Student: The target is a lipoyl-binding domain-containing protein from the Bacteroidota/Chlorobiota group, with this sequence: MLEKDKTLRNFTIGGIYYKTSLTNKFKNREPYEEPNTNLVKAFIPGTIVEIKVKHGQKVLEGEPLLLLEAMKMRNIIIAPKDARIKKLWVKVNDLVSRNQLLIELY

The starting design is a 73-residue minibinder: DRLFDEFMLYHKEYADVVNANGSEAIREEGYRAINLINRPIQRAMADLRKYRRELREAIEDLKRLIVEFRALQ

Co-folded model of the target and the binder:
Amino acid sequence: MLEKDKTLRNFTIGGIYYKTSLTNKFKNREPYEEPNTNLVKAFIPGTIVEIKVKHGQKVLEGEPLLLLEAMKMRNIIIAPKDARIKKLWVKVNDLVSRNQLLIELY
Amino acid sequence: DRLFDEFMLYHKEYADVVNANGSEAIREEGYRAINLINRPIQRAMADLRKYRRELREAIEDLKRLIVEFRALQ
Repeated sequence: MLEKDKTLRNFTIGGIYYKTSLTNKFKNREPYEEPNTNLVKAFIPGTIVEIKVKHGQKVLEGEPLLLLEAMKMRNIIIAPKDARIKKLWVKVNDLVSRNQLLIELY
Repeated sequence: DRLFDEFMLYHKEYADVVNANGSEAIREEGYRAINLINRPIQRAMADLRKYRRELREAIEDLKRLIVEFRALQ
């Protein structure tokens, strides 16, 4: 419900306020560069529901690229770094496997 | 990968518990929570040690959230 404090991530379930270890995950450690950071892969298997980007589009780290439906829940696939979209390897309604290439960046 | 299989086990249980709730507002909070859990995993996919750490932390978060969402049923 109230998500204004980026350094402390709290959320409400049924009107009950929770403070969880989720807040620790948004602090620290800029990503370390790796040879394959231009390849955006599915972290879980699922079905592509929506693609939010197109070829040549500039994206920022953390920006939503597409929605992947798994177990009737929509999972946001995010950009791992500031980049541009080089190629979309998938389309809406595609069934994808774990580690399947979804988007190539440059 | 035993760690990823364990993550998927709890992810599935969490999804079942959230989706079983009759309140749309509570289900939406559950969907938002899973996306918060998943973001660090996605950011860590290129760094094996960090990726494994984020999977372990996600498993612990899911265990807690499953208990909390069941209490709301």

Where do they meet?

Tutor: Every structure and outcome here is computed, not measured. The binder has three helices. Helix 1 lies against the target's Ile44, Pro45, Met71 and Met73. Helix 2 follows the target strand from Met73 to Ile78, hydrogen bonding to its backbone, and also touches target Phe43. Helix 3 reaches target residues near Tyr18 and Leu22.

Student: With the start as our working design, what does R43H do?

Tutor: Predicted binding is reduced. Arg43, on binder helix 2, forms a salt bridge with target Glu61 and rests against target Ile78. Histidine touches the target's Glu61 and Pro80, but it is shorter and mostly uncharged, and the salt bridge disappears. That probably explains the drop, although binder Asn19 also loses its hydrogen bond to the backbone of target Met71.

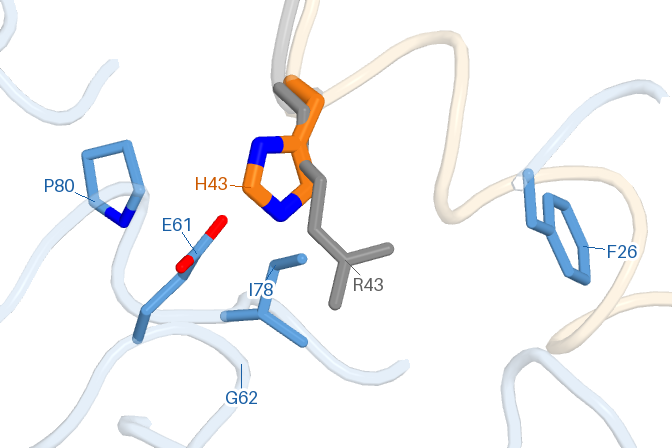
R43H is shown with the old side chain in gray, the new one in orange, and target residues including Glu61, Ile78 and Pro80 in blue. Each close-up shows one of several predicted models, with close polar atoms joined by dashes; the text counts only contacts that most of the models share.

Student: What about A15F?

Tutor: This mutant ranks far lower. Ala15, on binder helix 1, sits against target Met73. With phenylalanine there is no reliable model of the complex, so the new contacts are unknown. A plausible reading is that a space suited to a methyl group cannot take a ring.

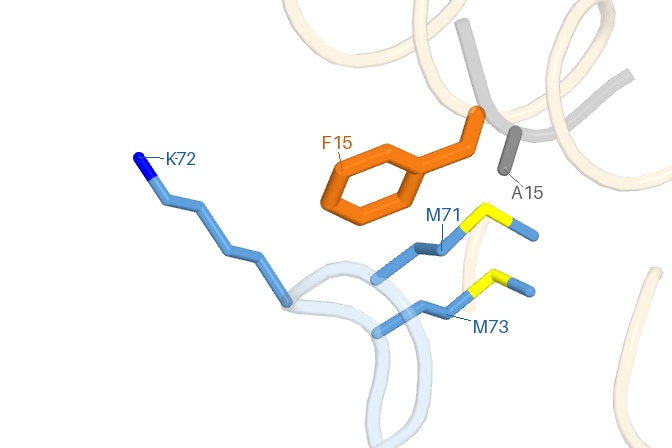
A15F is shown with target Met71, Lys72 and Met73.

Student: How does G30S fare?

Tutor: It is expected to hurt badly. Gly30, on binder helix 2, only grazes target Met73, and the serine mutant cannot be placed with confidence. Even a small side chain may crowd this spot, but so faint a contact leaves the cause uncertain.

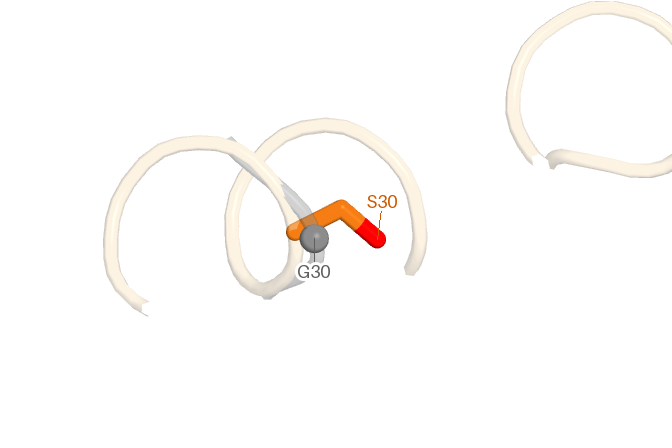
The G30S mutant is laid onto the earlier design's pose, with no target residue close enough to draw.

Student: And F4Y?

Tutor: The modelled interaction gets much weaker. Phe4, on binder helix 1, lies against the target's Ile44 and Arg98. Tyrosine keeps Arg98 and hydrogen bonds to the backbone of target Phe43, but leaves Ile44. The binder shifts, and its Gln42, Met45 and Tyr51 lose contacts with the target's Ile78, Lys41 and Arg98, respectively. Accommodating the hydroxyl seems to cost more than its hydrogen bond returns.

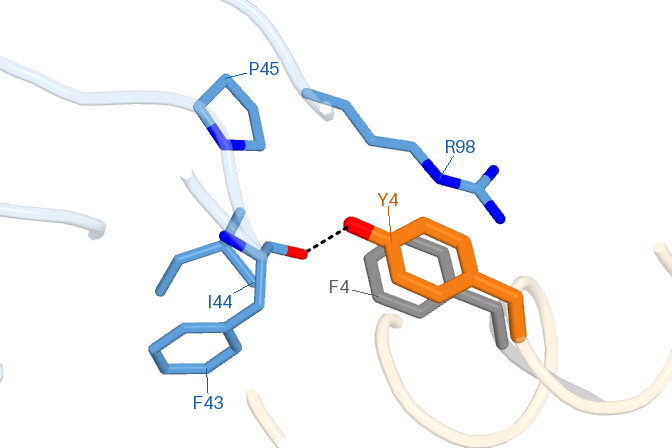
F4Y is shown with target Phe43, Ile44, Pro45 and Arg98.

Student: What happens with I37Y?

Tutor: Predicted binding is sharply reduced. Ile37, on binder helix 2, makes a hydrophobic contact with target Leu22. Tyrosine is longer and has a polar tip, so it may fit poorly there, though the mutant yields no dependable pose to check.

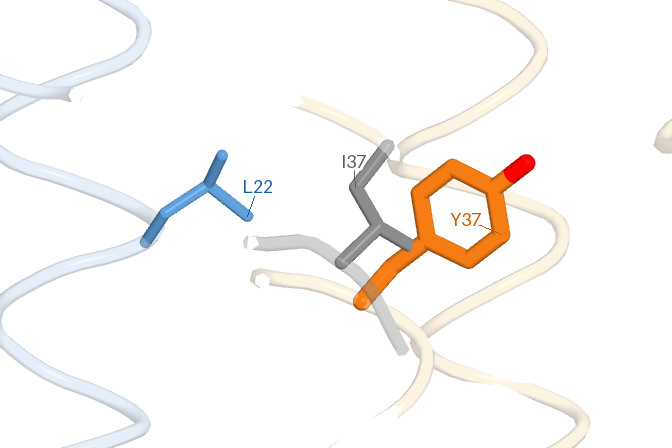
I37Y is shown beside target Leu22.

Student: What is the effect of D1E?

Tutor: It is predicted to weaken binding greatly. Asp1, at the binder's N-terminus, forms a salt bridge with target Arg98. Glutamate keeps the charge and adds just a methylene, yet the binder's placement becomes uncertain. The contacts don't explain so large an effect.

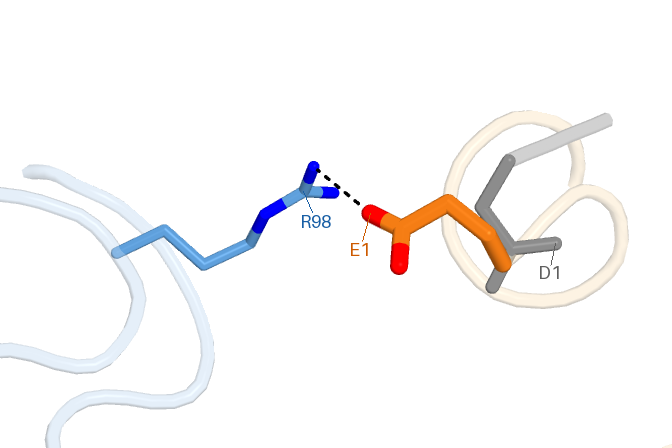
D1E is shown beside target Arg98.

Student: How about Y31Q?

Tutor: It ranks higher and becomes the working design. Tyr31, on binder helix 2, touches only target Met73. Glutamine keeps that contact, lies against target Arg74 and hydrogen bonds to its backbone. A flexible amide appears well suited to this exposed strand. The binder also shifts: its Asp5 forms a salt bridge with target Arg98, its Phe7 meets target Phe43, and its Met8 moves from target Ile44 to Arg98, while its Phe4 leaves both. These changes may contribute too.

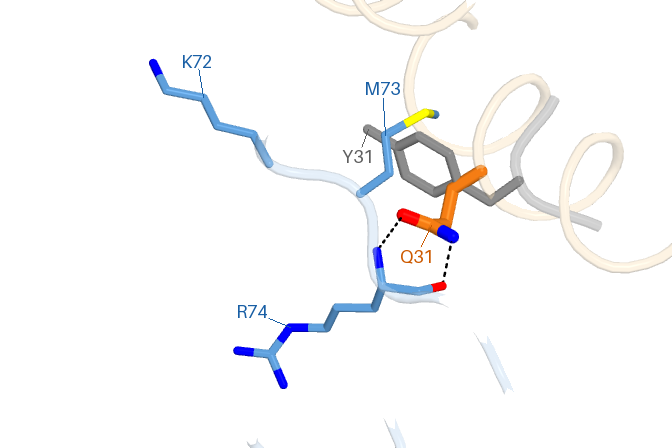
Y31Q is shown with target Lys72, Met73 and Arg74.

Student: With Gln31 in place, what does E54D do?

Tutor: The modelled interaction gets far weaker. Neither glutamate nor aspartate at this position on binder helix 3 keeps a steady contact with the target. The pose changes, however, undoing the new contacts of binder Asp5, Phe7 and Met8 and restoring the earlier ones of binder Asp1 and Phe4. Aspartate is a poorer helix former, so the effect may pass indirectly through the binder's fold.

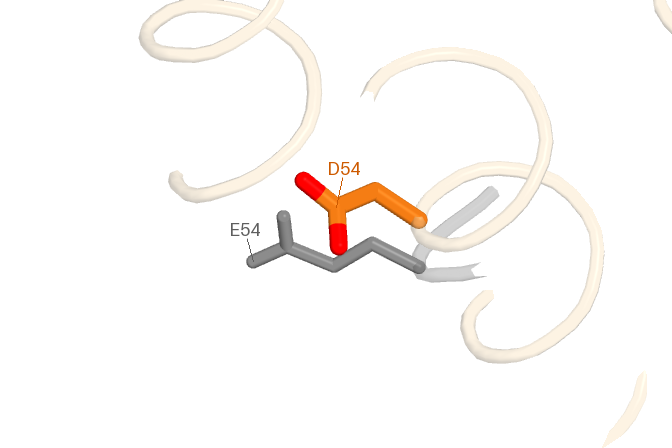
E54D is shown with the old binder laid onto the new pose and no target residue close enough to draw.

Student: What comes of H11Y?

Tutor: Predicted binding is improved, and the mutation joins Y31Q in the working design. Beforehand, His11 on binder helix 1 touches target Ile44 and hydrogen bonds to target Asn75. Tyrosine keeps both interactions, nestles among the target's Ala70, Met71 and Met73, and hydrogen bonds to the Ala70 backbone. Its larger ring probably fills this mostly nonpolar patch while its hydroxyl finds polar partners. As the pose adjusts, binder Phe4 regains target Arg98 and binder Met8 returns to target Ile44, though binder Val18 and Met45 lose target Met73 and Ala42, respectively.

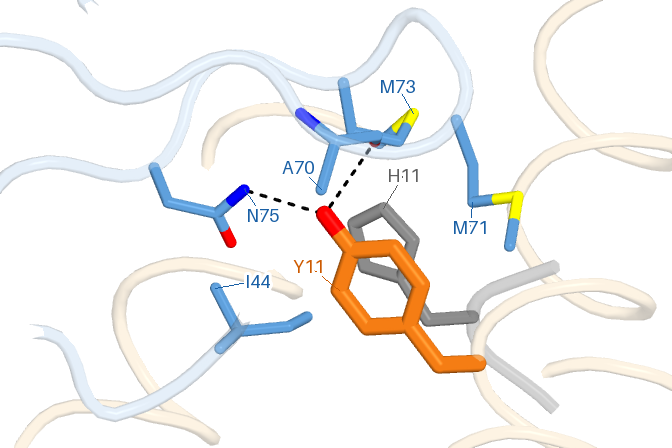
H11Y is shown with target Ile44, Ala70, Met71, Met73 and Asn75.

Student: How does Q31F compare with that design?

Tutor: It ranks much lower. Phenylalanine still lies against the target's Met73 and Arg74, but it cannot make glutamine's hydrogen bond to the Arg74 backbone, and the binder shifts. This suggests that packing alone is not enough here.

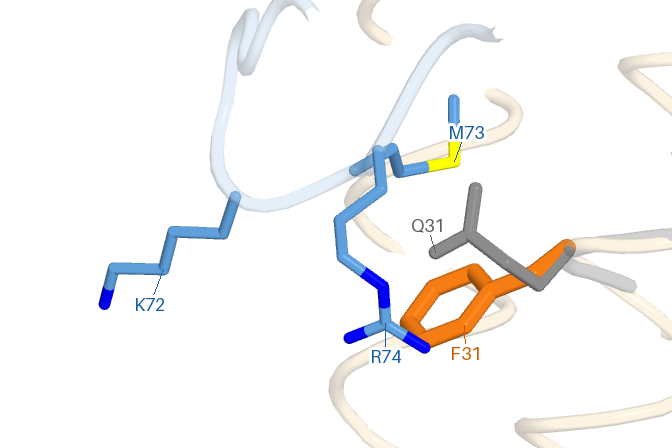
Q31F is shown with target Lys72, Met73 and Arg74, the old binder laid onto the new pose.

Student: And Q31R?

Tutor: It is expected to hurt considerably. Arginine only brushes the target's Lys72, Met73 and Arg74, and the backbone hydrogen bond is gone. In the altered pose, binder Asn19 meets target Lys72 and binder Phe4 leaves target Arg98. Arginine can donate hydrogen bonds, but its length and positive charge probably suit a spot between Lys72 and Arg74 poorly.

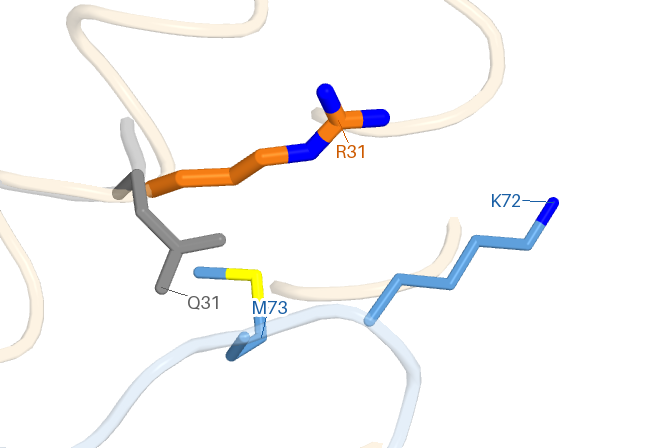
Q31R is shown with target Lys72 and Met73, the old binder laid onto the new pose.

Student: What does Q31Y do, restoring the original residue alongside binder Tyr11?

Tutor: Predicted binding is greatly reduced. The pose moves, and tyrosine again touches only target Met73, giving up both the packing and the hydrogen bond at target Arg74. Phenylalanine, arginine and tyrosine all lack that bond, which supports it as the source of glutamine's advantage.

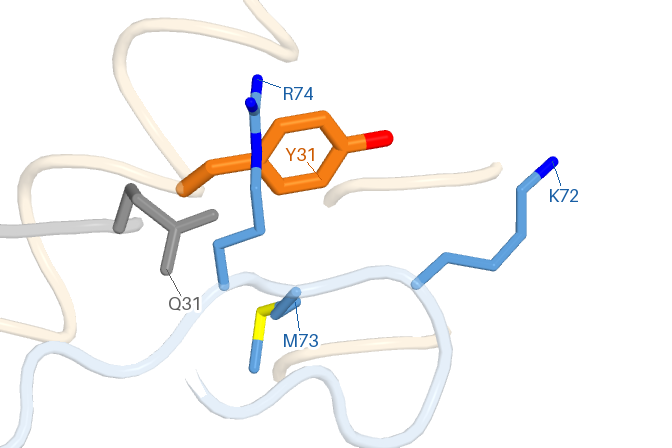
Q31Y is shown with target Lys72, Met73 and Arg74.

Student: What about M45W?

Tutor: The modelled interaction gets weaker. Met45, in the binder loop after helix 2, rests on the target's Lys41 and Phe43. Tryptophan keeps Phe43 but trades Lys41 for target Asn99, and binder Ile41 loses its own contact with Phe43 as the pose shifts. The rigid indole may disturb packing that flexible methionine allows.

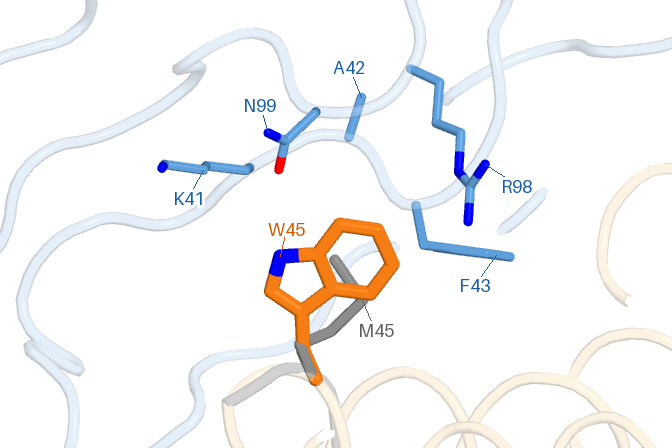
M45W is shown with target residues including Lys41, Phe43 and Asn99, the old binder laid onto the new pose.

Student: How does Q42I turn out?

Tutor: Predicted binding is essentially unchanged, so the working design keeps Gln42. This residue on binder helix 2 lies against the target's Phe43, Ile77 and Ile78 and hydrogen bonds to the backbone of target Ile76 and Ile78. Isoleucine keeps the packing without the bonds, and binder Phe4 gains target Ile44. Hydrophobic burial may make up for the lost polar interactions.

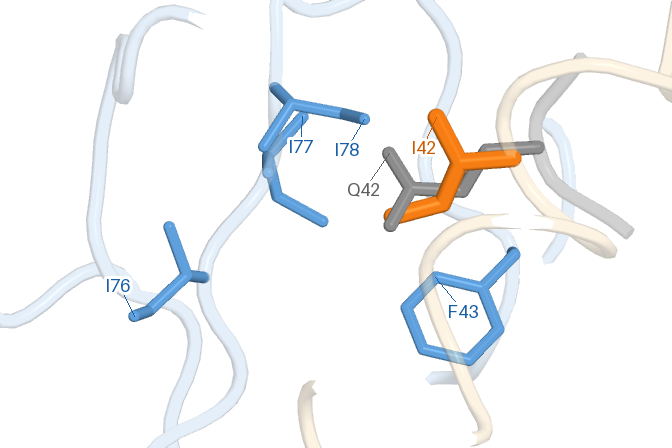
Q42I is shown with target Phe43, Ile76, Ile77 and Ile78.

Student: What happens with V18L?

Tutor: This mutant ranks lower. Val18, on binder helix 1, has no lasting target contact in the working design, and leucine merely skims target Met73. The binder moves, bringing its Asn19 to target Lys72 and its Met45 to target Asn99. These contacts don't account for the decline.

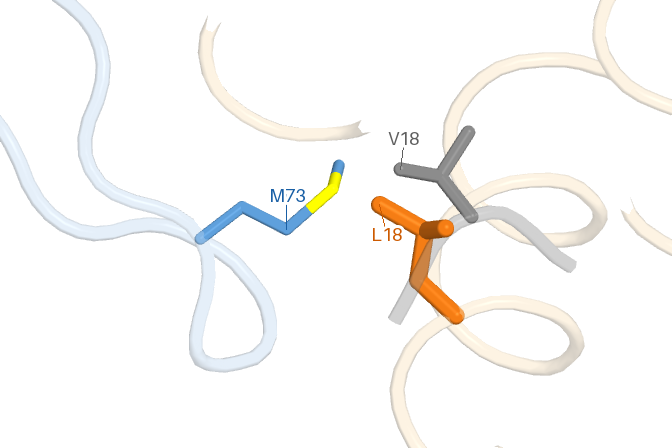
V18L is shown beside target Met73.

Student: And Y11Q?

Tutor: It is predicted to weaken binding. Glutamine keeps the hydrogen bond to target Asn75 but loses the one to the backbone of target Ala70, along with all the ring's packing. As the pose adjusts, binder Phe4 and Met8 gain target Ile44 and Met71, respectively, and binder Asn19 switches its backbone partner from target Met71 to Lys72. Histidine, glutamine and tyrosine all reach Asn75, so tyrosine's advantage likely lies in its broader packing and the Ala70 bond.

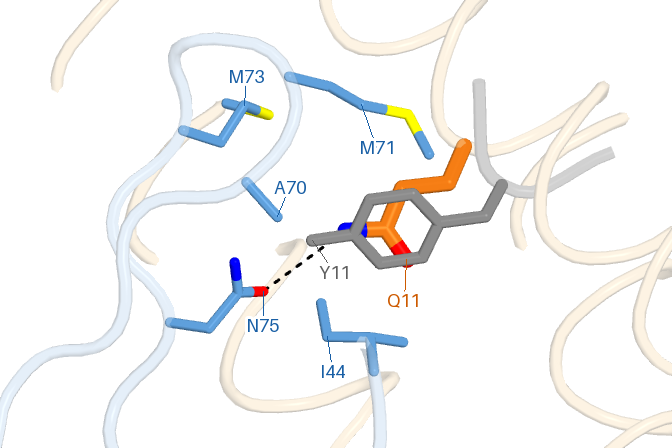
Y11Q is shown with target Ile44, Ala70, Met71, Met73 and Asn75.

Student: What does E28Y do?

Tutor: It is expected to hurt. Glu28, on binder helix 2, forms a salt bridge with target Arg74, whereas tyrosine finds no stable partner on the target. The pose shifts and binder Met45 gains target Asn99, but that apparently does not replace the charge pair.

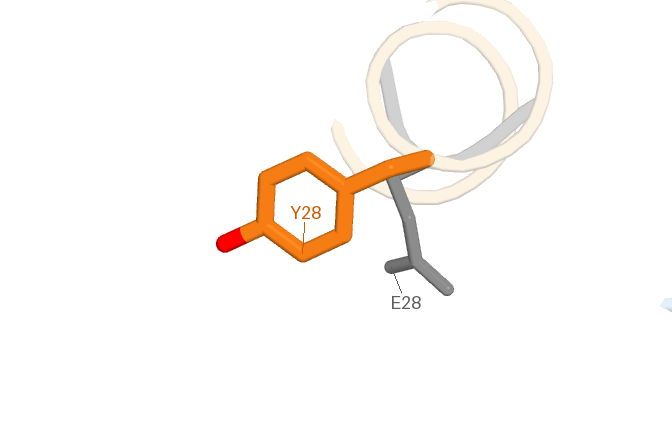
E28Y is shown with the old binder laid onto the new pose and no target residue close enough to draw.

Student: Which design ranks highest overall?

Tutor: The one carrying Y31Q and H11Y. It ranks far above the start, and its interface is predicted with confidence. Its sequence is: DRLFDEFMLYYKEYADVVNANGSEAIREEGQRAINLINRPIQRAMADLRKYRRELREAIEDLKRLIVEFRALQ

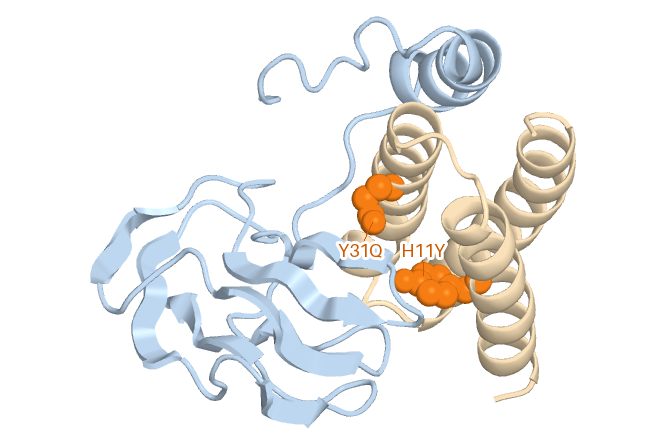
The whole final complex is shown with the target in pale blue, the binder in pale orange, and the side chains from H11Y and Y31Q as orange spheres.

Student: So what does this target want from a binder?

Tutor: The predictions favor side chains that combine packing with hydrogen bonds to the target's backbone around Ala70 to Asn75. That means tyrosine at binder position 11, among target Ile44, Met71 and Met73, and glutamine at position 31, reaching the backbone of target Arg74. They also favor complementary charges, with binder Glu28 facing target Arg74 and binder Arg43 facing target Glu61. Near target Phe43, flexible methionine is preferred to tryptophan at binder position 45, while position 42 accepts glutamine or isoleucine, both of which preserve the packing.

The predictions argue against the larger side chains tried at binder positions 4, 15, 18, 30 and 37, and against an aromatic ring or arginine at position 31. They also favor leaving binder Asp1 and Glu54 alone, since even mutations that keep the charge there can sharply weaken the modelled interaction.